# Fitting a nanobody to the strands and helix of HPr

The starting design is a nanobody modelled against the phosphocarrier protein HPr from Streptomycetaceae.

Target sequence: MAETTVTIASPGGLRVRPASRIVQEAKGYVSDIRFLVDGKEASAKSLFSLQMLEMSHGKEIVIVANGHDEQTAVEAMAKLVESVVV

Starting nanobody: EVQLVESGGGLVQPGGSLRLSCAASGFDLNLFFISWVRQAPGKGLEWIGRIYDERRINYNPSLKSLVTISRDNSKNTLYLQMNSLRAEDTATYYCARAAPGTVVSLGDVTKLHYWGQGTTVTVSS

Modelled complex:
Amino acid sequence: MAETTVTIASPGGLRVRPASRIVQEAKGYVSDIRFLVDGKEASAKSLFSLQMLEMSHGKEIVIVANGHDEQTAVEAMAKLVESVVV
Amino acid sequence: EVQLVESGGGLVQPGGSLRLSCAASGFDLNLFFISWVRQAPGKGLEWIGRIYDERRINYNPSLKSLVTISRDNSKNTLYLQMNSLRAEDTATYYCARAAPGTVVSLGDVTKLHYWGQGTTVTVSS
């Protein structure tokens, strides 16, 4: 199991379009990937679940992956979140 | 400013119990994984476990029968309950957190950035 914490720097947060990109990338990994925000959890492979999280500007989010590719999955998810500039 | 302050250490007899505290300031502890780590005299760092919330607690398998990690969000404080203490549990006990953006694997103490000063537990008859 691997984890990282990132701060959402995007002024628009992680809206539906960035969330869709997260889902598409997450599905390329074997690991179970979860986003944790304000004590709530969502699978990174489910757009519906991700949209239930409050992923707005300034929020601390925790990304957790569990599986044989967990390190690479967490790194990729963190990089994707950091790349959102909207 | 991120700060972590451990307390509750002291001298305890073998078989005894002790609860350590980790007071967090400068951040809400319920938004991050926080680890407990110990260092016995002359030894390296040993990961004890970590907590995000009551449903996401991980323990070092070698220690999980001896320890319980919990938190009190109203006090922004973590706890480490230790039971059935032995001489080999003599150590300085730390709580620690990673910097944002750092990927931390389960049990990996080398990636923790923010540390408290530690609290010393001595188990001796």
């Amino acid at each position: 199991m691997a984890e990282t914490t990132v701060t959402i720097a995007s002024p628009g947060g992680l809206r539906v379009r960035p969330a869709s990109r997260i889902v598409q990338e997450a599905k390329g990994y074997v690991s179970d990937i979860r986003f944790l925000v304000d004590g709530k959890e969502a699978s990174a492979k489910s757009l519906f679940s991700l949209q239930m999280l409050e992923m707005s500007h300034g929020k601390e989010i925790v990304i957790v992956a569990n599986g044989h590719d967990e390190q690479t999955a967490v790194e990729a998810m963190a990089k994707l979140v950091e790349s959102v500039v909207v | 400013e991120v700060q972590l302050v451990e307390s509750g250490g002291g001298l305890v007899q073998p078989g005894g119990s002790l609860r350590l505290s980790c007071a967090a300031s400068g951040f809400d502890l319920n938004l991050f994984f926080i680890s407990w780590v110990r260092q016995a005299p002359g030894k390296g760092l040993e990961w004890i476990g970590r907590i995000y919330d009551e449903r996401r607690i991980n323990y070092n398998p070698s220690l999980k029968s001896l320890v319980t990690i919990s938190r009190d969000n109203s006090k922004n404080t973590l706890y480490l309950q230790m039971n059935s203490l032995r001489a080999e549990d003599t150590a300085t006990y730390y709580c620690a957190r990673a910097a944002p953006g750092t990927v931390v694997s389960l049990g990996d103490v080398t990636k923790l950035h923010y540390w408290g000063q530690g609290t010393t537990v001595t188990v001796s008859s």

Numbering runs sequentially along each chain, without an antibody scheme. Residues belong to the nanobody unless marked as the target's.

CDR3 lies along the target's first strand, where G101, V104 and L106 form backbone-to-backbone hydrogen bonds with target T5, E3 and M1. The backbones of G101 and T102 also bond to target T4. On a neighbouring helix, V103 rests against target V74, and S105 hydrogen-bonds to target Q71.

The other loops cover the sheet. In CDR1, F32 meets target T5 and E60, and F33 meets target E3, V62 and V64. In CDR2, Y52 covers target L36 and V62, while R56 leans on target L36 and forms a salt bridge with target E41.

All structures and binding effects here are computed by a model, not measured. Each round alters the current lead, the best design so far.

## CDR3 along the first strand and the helix

How would G to E at position 101 change the interaction with the target? It would weaken it, the model predicts. E101 keeps the backbone bond to target T5, loses the one to target T4, and presses against target E82. Repulsion between the two carboxylates is a likely cost, and G101 stays.

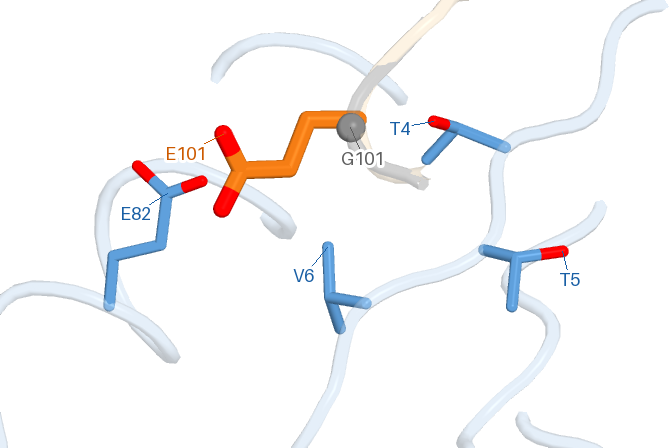
G to E at position 101 near target T4, T5 and E82, with the old side chain gray, the new one orange and target residues blue. Dashes in these pictures mark polar contacts in a single prediction; only those that persist from model to model count as bonds in the text.

What does S to D at position 105 do to binding? It weakens predicted binding. Like serine, aspartate hydrogen-bonds to target Q71, but it also brings a negative charge close to target E70. That probably outweighs the added packing of D105 against target Q71 and of V104 against target E3.

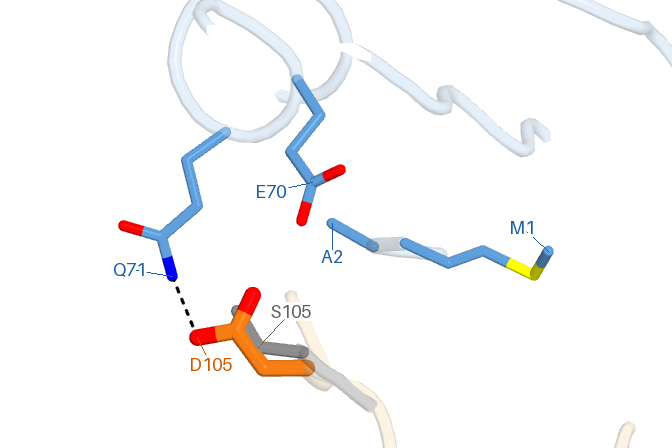
S to D at position 105, beside target A2, E70 and Q71.

Is there any binding benefit from T to A at position 102 with V to A at position 104? None: the pair is a large predicted liability. Both backbone bonds, to target T4 and E3, survive, and R50 even gains a salt bridge with target E3, so the contacts don't explain the loss. The branched side chains may help hold the loop extended, but this round cannot divide the blame.

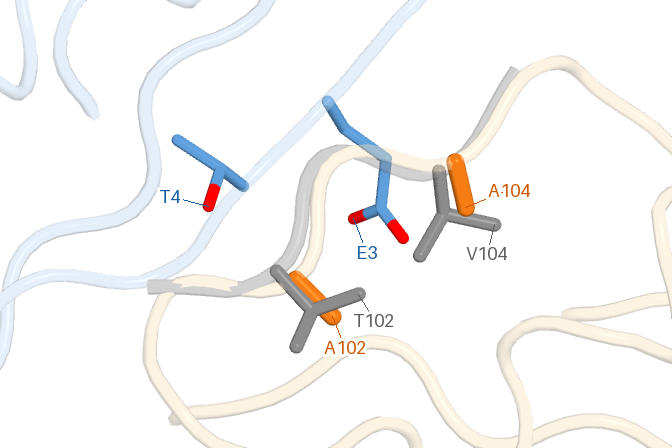
T to A at position 102 and V to A at position 104, with target E3 and T4.

How would V to Y at position 103 affect the interaction? It is expected to weaken it greatly. Valine sits against target V74 on the helix, whereas with tyrosine the model cannot place the nanobody reliably. The ring may be too large for the space.

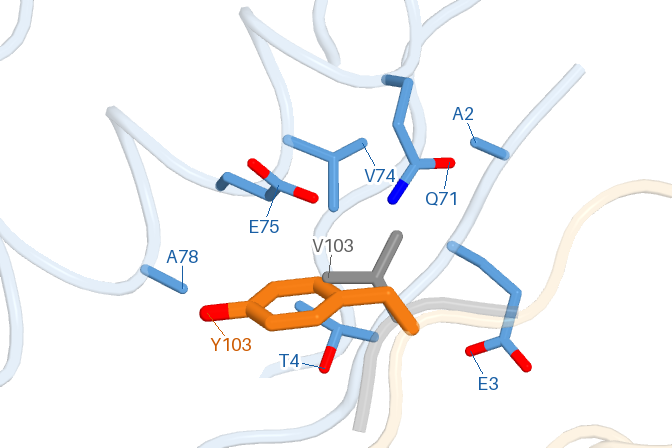
V to Y at position 103, among target T4, Q71, V74 and E75.

## The sheet face and its borders

What do F to L at position 33 and R to E at position 56 do to binding? They weaken it sharply in the model, leaving no dependable structure. Leucine may cover target V62 and V64 less well than the ring, and glutamate could repel target E41, the former salt-bridge partner. Either change, or both, could be responsible.

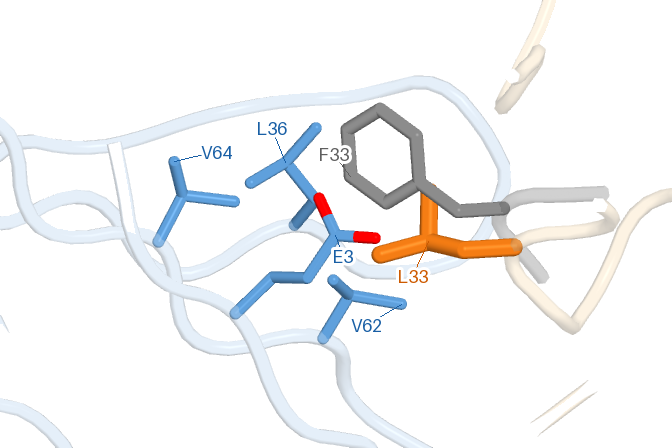
F to L at position 33, with target E3, L36, V62 and V64.

Does V to N at position 103 bring any benefit? No, it is a severe predicted liability, and the binding arrangement again becomes uncertain. Asparagine is near valine in size but polar. Taken with tyrosine, it suggests that the spot beside target V74 needs a side chain both compact and nonpolar.

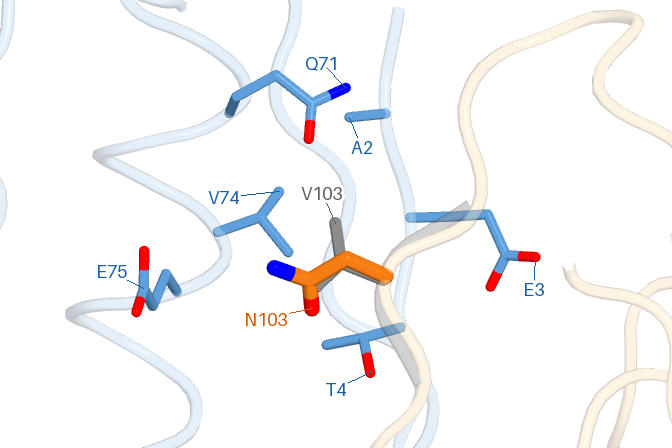
V to N at position 103, among target T4, Q71, V74 and E75.

How would D to K at position 53 change the interaction? By prediction, it likely wouldn't. Aspartate has no steady partner, while lysine reaches target G39 in a loop. L31, R50 and V103 also gain contacts, without net benefit. The position seems to tolerate either charge, and the starting design remains the current lead.

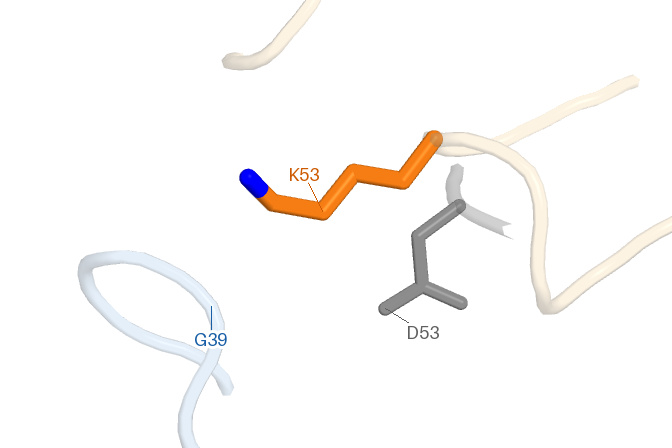
D to K at position 53, beside target G39.

What happens to binding with N to F at position 58 and V to N at position 104? Modelled binding weakens. F58 settles against target M1, which N58 only grazes. N104 keeps the backbone bond to target E3 and adds packing and a side-chain hydrogen bond there. These gains leave the decline unexplained.

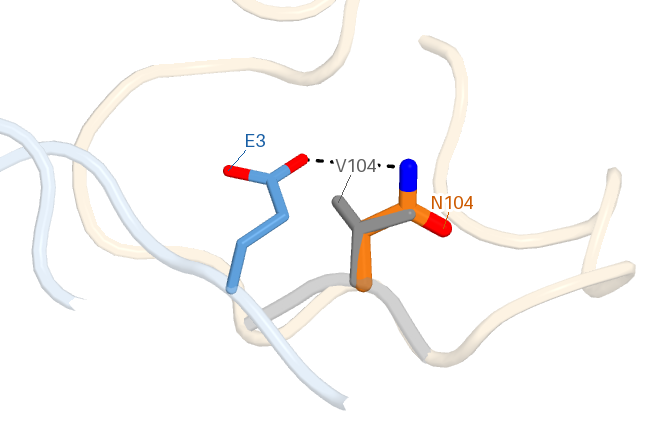
V to N at position 104, beside target E3.

Is anything gained from G to T at position 101? The model sees neither benefit nor harm, so glycine stays. Threonine preserves the backbone bonds to target T4 and T5. There appears to be room for a side chain, which points to charge or length as glutamate's problem.

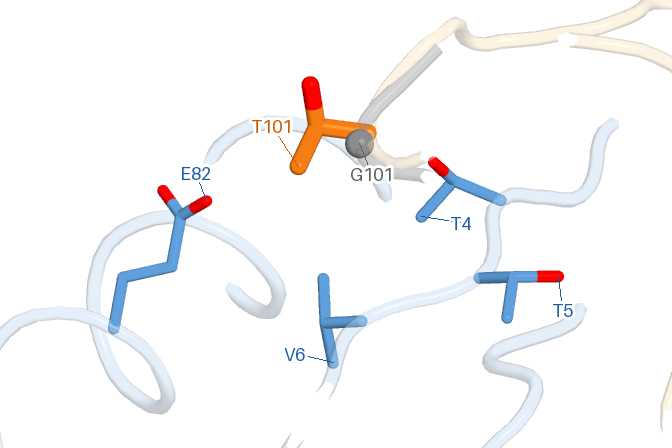
G to T at position 101, with target T4, T5, V6 and E82.

How would Y to K at position 52 with R to G at position 56 alter the interaction? It would be far weaker, by prediction, and no trustworthy arrangement emerges. The pair replaces two side chains that cover target L36 and removes the salt bridge to target E41. Lost nonpolar packing is a plausible cause, though neither change is isolated.

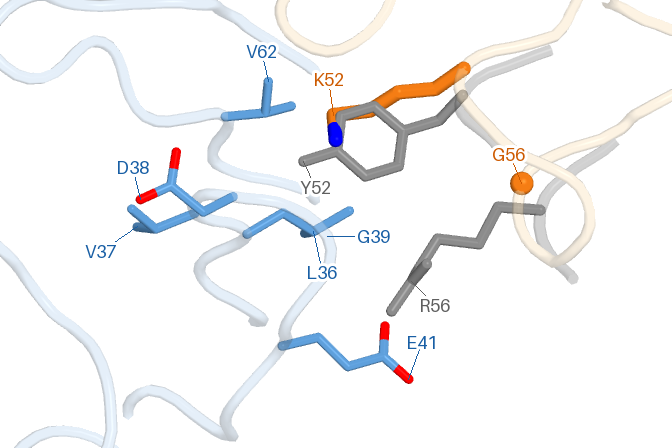
Y to K at position 52 and R to G at position 56, with target L36, E41 and V62.

What does Y to V at position 52 do to binding? It greatly weakens computed binding. Tyrosine lies against target L36 and V62, which valine hardly reaches, and a new salt bridge from R50 to target E3 does not compensate. Being nonpolar is apparently insufficient without the ring's reach.

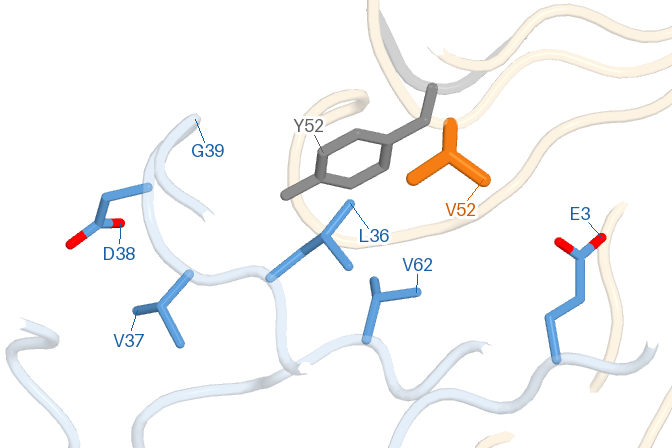
Y to V at position 52, with target E3, L36 and V62.

Is there any benefit from V to N at position 104 alone? None; it is a predicted liability. The backbone bond to target E3 persists, so the contacts offer no explanation, but valine's greater preference for strand geometry may matter. This change could by itself account for the decline when paired with F58.

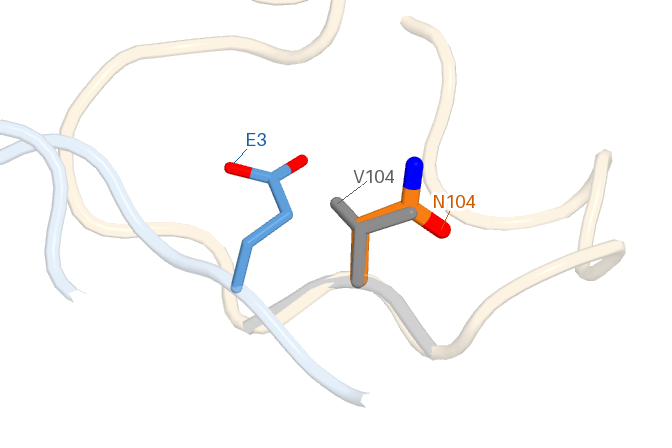
V to N at position 104 on its own, with target E3.

## The helix flank and the CDR2 side

How would S to I at position 105 change the interaction? It would strengthen it, in the model. The hydrogen bond to target Q71 gives way to packing against target A2 and Q71, and V104 now rests against target E3. Isoleucine probably buries more surface without aspartate's charge penalty. This design becomes the current lead.

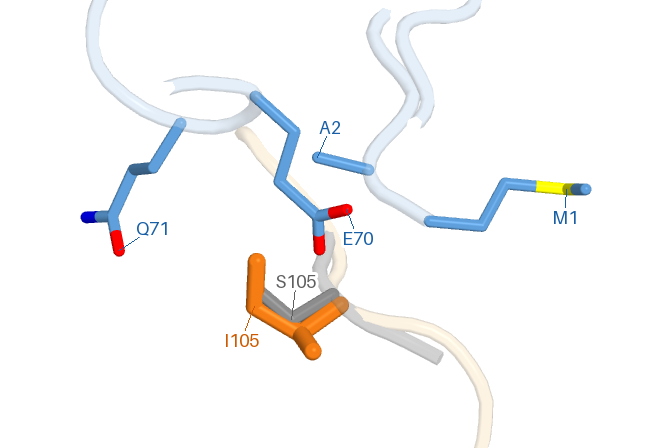
S to I at position 105, beside target A2, E70 and Q71.

What does R to N at position 56 do to binding? It strengthens predicted binding. Arginine's contact with target L36 and salt bridge with target E41 are exchanged for hydrogen bonds to target R34 and E41. A neutral amide both donates and accepts hydrogen bonds, which may suit these oppositely charged neighbours. N56 joins I105 in the current lead.

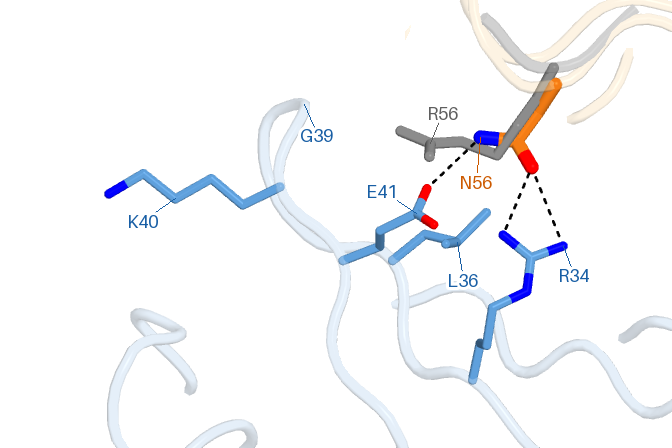
R to N at position 56, with target R34, L36 and E41.

Does binding benefit from F to W at position 33 with N to G at position 58? No, the predicted cost is large. In the current lead, F33 touches target E3, L36, V62 and V64; tryptophan keeps only target E3 and V64. Glycine gives up a faint contact with target M1, and L106 loses its packing there too. A poorly fitting ring or a looser backbone could each contribute.

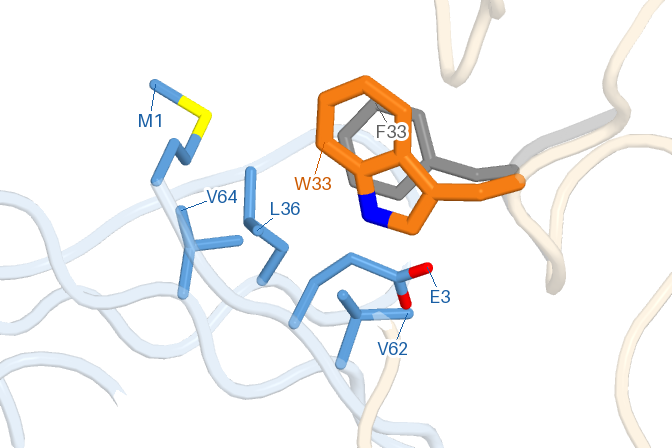
F to W at position 33, with target E3, L36, V62 and V64.

How would R to S at position 55 affect the interaction? It is expected to make little difference. Arginine only brushes target G39 and E41, and serine makes no lasting contact, so there is probably little to lose. The current lead keeps R55.

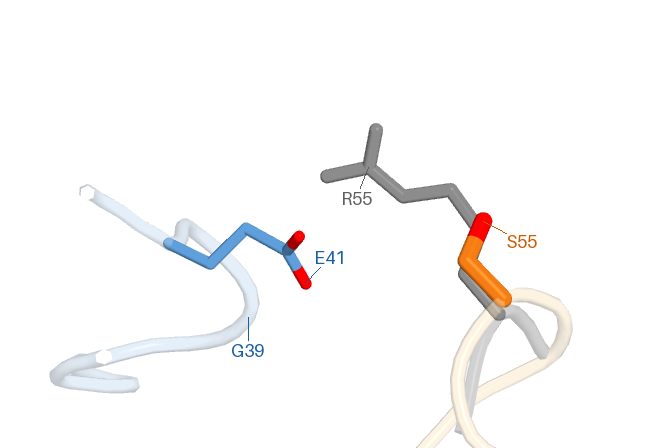
R to S at position 55, near target G39 and E41.

## CDR1 and its neighbours

What do F to I at position 32 and R to P at position 50 do to binding? They weaken it severely in the model. F32's packing against target T5 gives way to glancing contact with target E60 and V62, and R50's light touch on target M1 and E3 disappears. The nanobody shifts, separating L31 from target E60, F33 from target V64, and Y52 from target V62. The missing ring, a backbone distorted by proline, or both may be the cause.

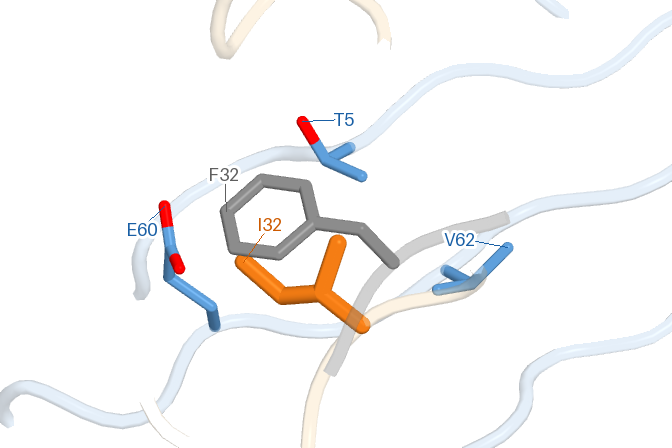
F to I at position 32, with target T5, E60 and V62.

Is there any benefit from L to S at position 31 with P to V at position 100? Yes, a predicted benefit. Leucine's packing against target E60 is lost, and serine only skims the surface. Valine, however, sits against target T5 and V6, where proline scarcely reaches target T5. A longer grip on the strand is plausible, but neither change is tested alone. Both enter the current lead.

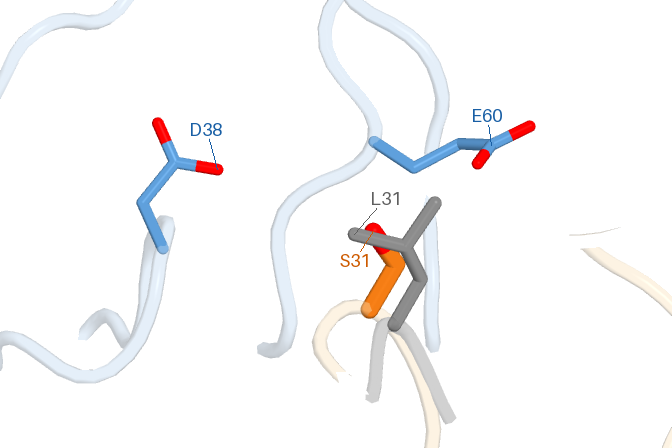
L to S at position 31, near target D38 and E60.

## The whole interface

The best design carries L to S at position 31, R to N at position 56, P to V at position 100 and S to I at position 105. Its predicted binding is far better than the starting design's, and its interface is modelled with confidence.

Final nanobody: EVQLVESGGGLVQPGGSLRLSCAASGFDLNSFFISWVRQAPGKGLEWIGRIYDERNINYNPSLKSLVTISRDNSKNTLYLQMNSLRAEDTATYYCARAAVGTVVILGDVTKLHYWGQGTTVTVSS

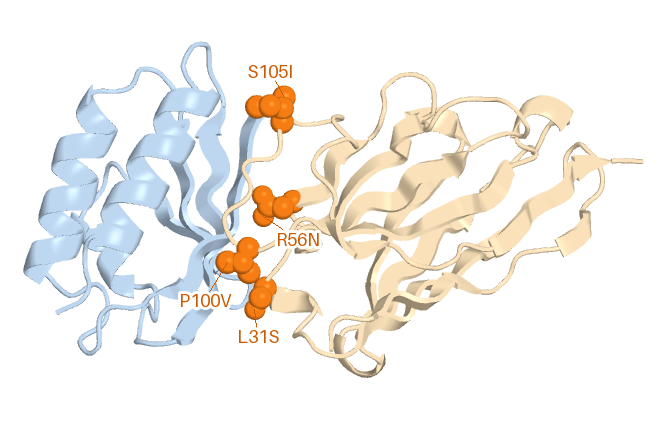
The final complex, with the target pale blue, the nanobody pale orange and side chains that differ from the start as orange spheres.

The predictions favor a CDR3 that pairs its backbone with the target's first strand. They prefer compact, nonpolar V103 against target V74, valine over asparagine at 104, and nonpolar I105 against target A2 and Q71. V100 is favored in combination with S31.

On the sheet, they favor keeping aromatic F32, F33 and Y52, with the clearest evidence for Y52 over target L36 and V62. A neutral amide at 56 suits target R34 and E41, while positions 53 and 55 appear more forgiving.

The predictions argue against acidic side chains at 101 and 105, near target E82 and E70, against bulk or polarity at 103, and against a short side chain at 52.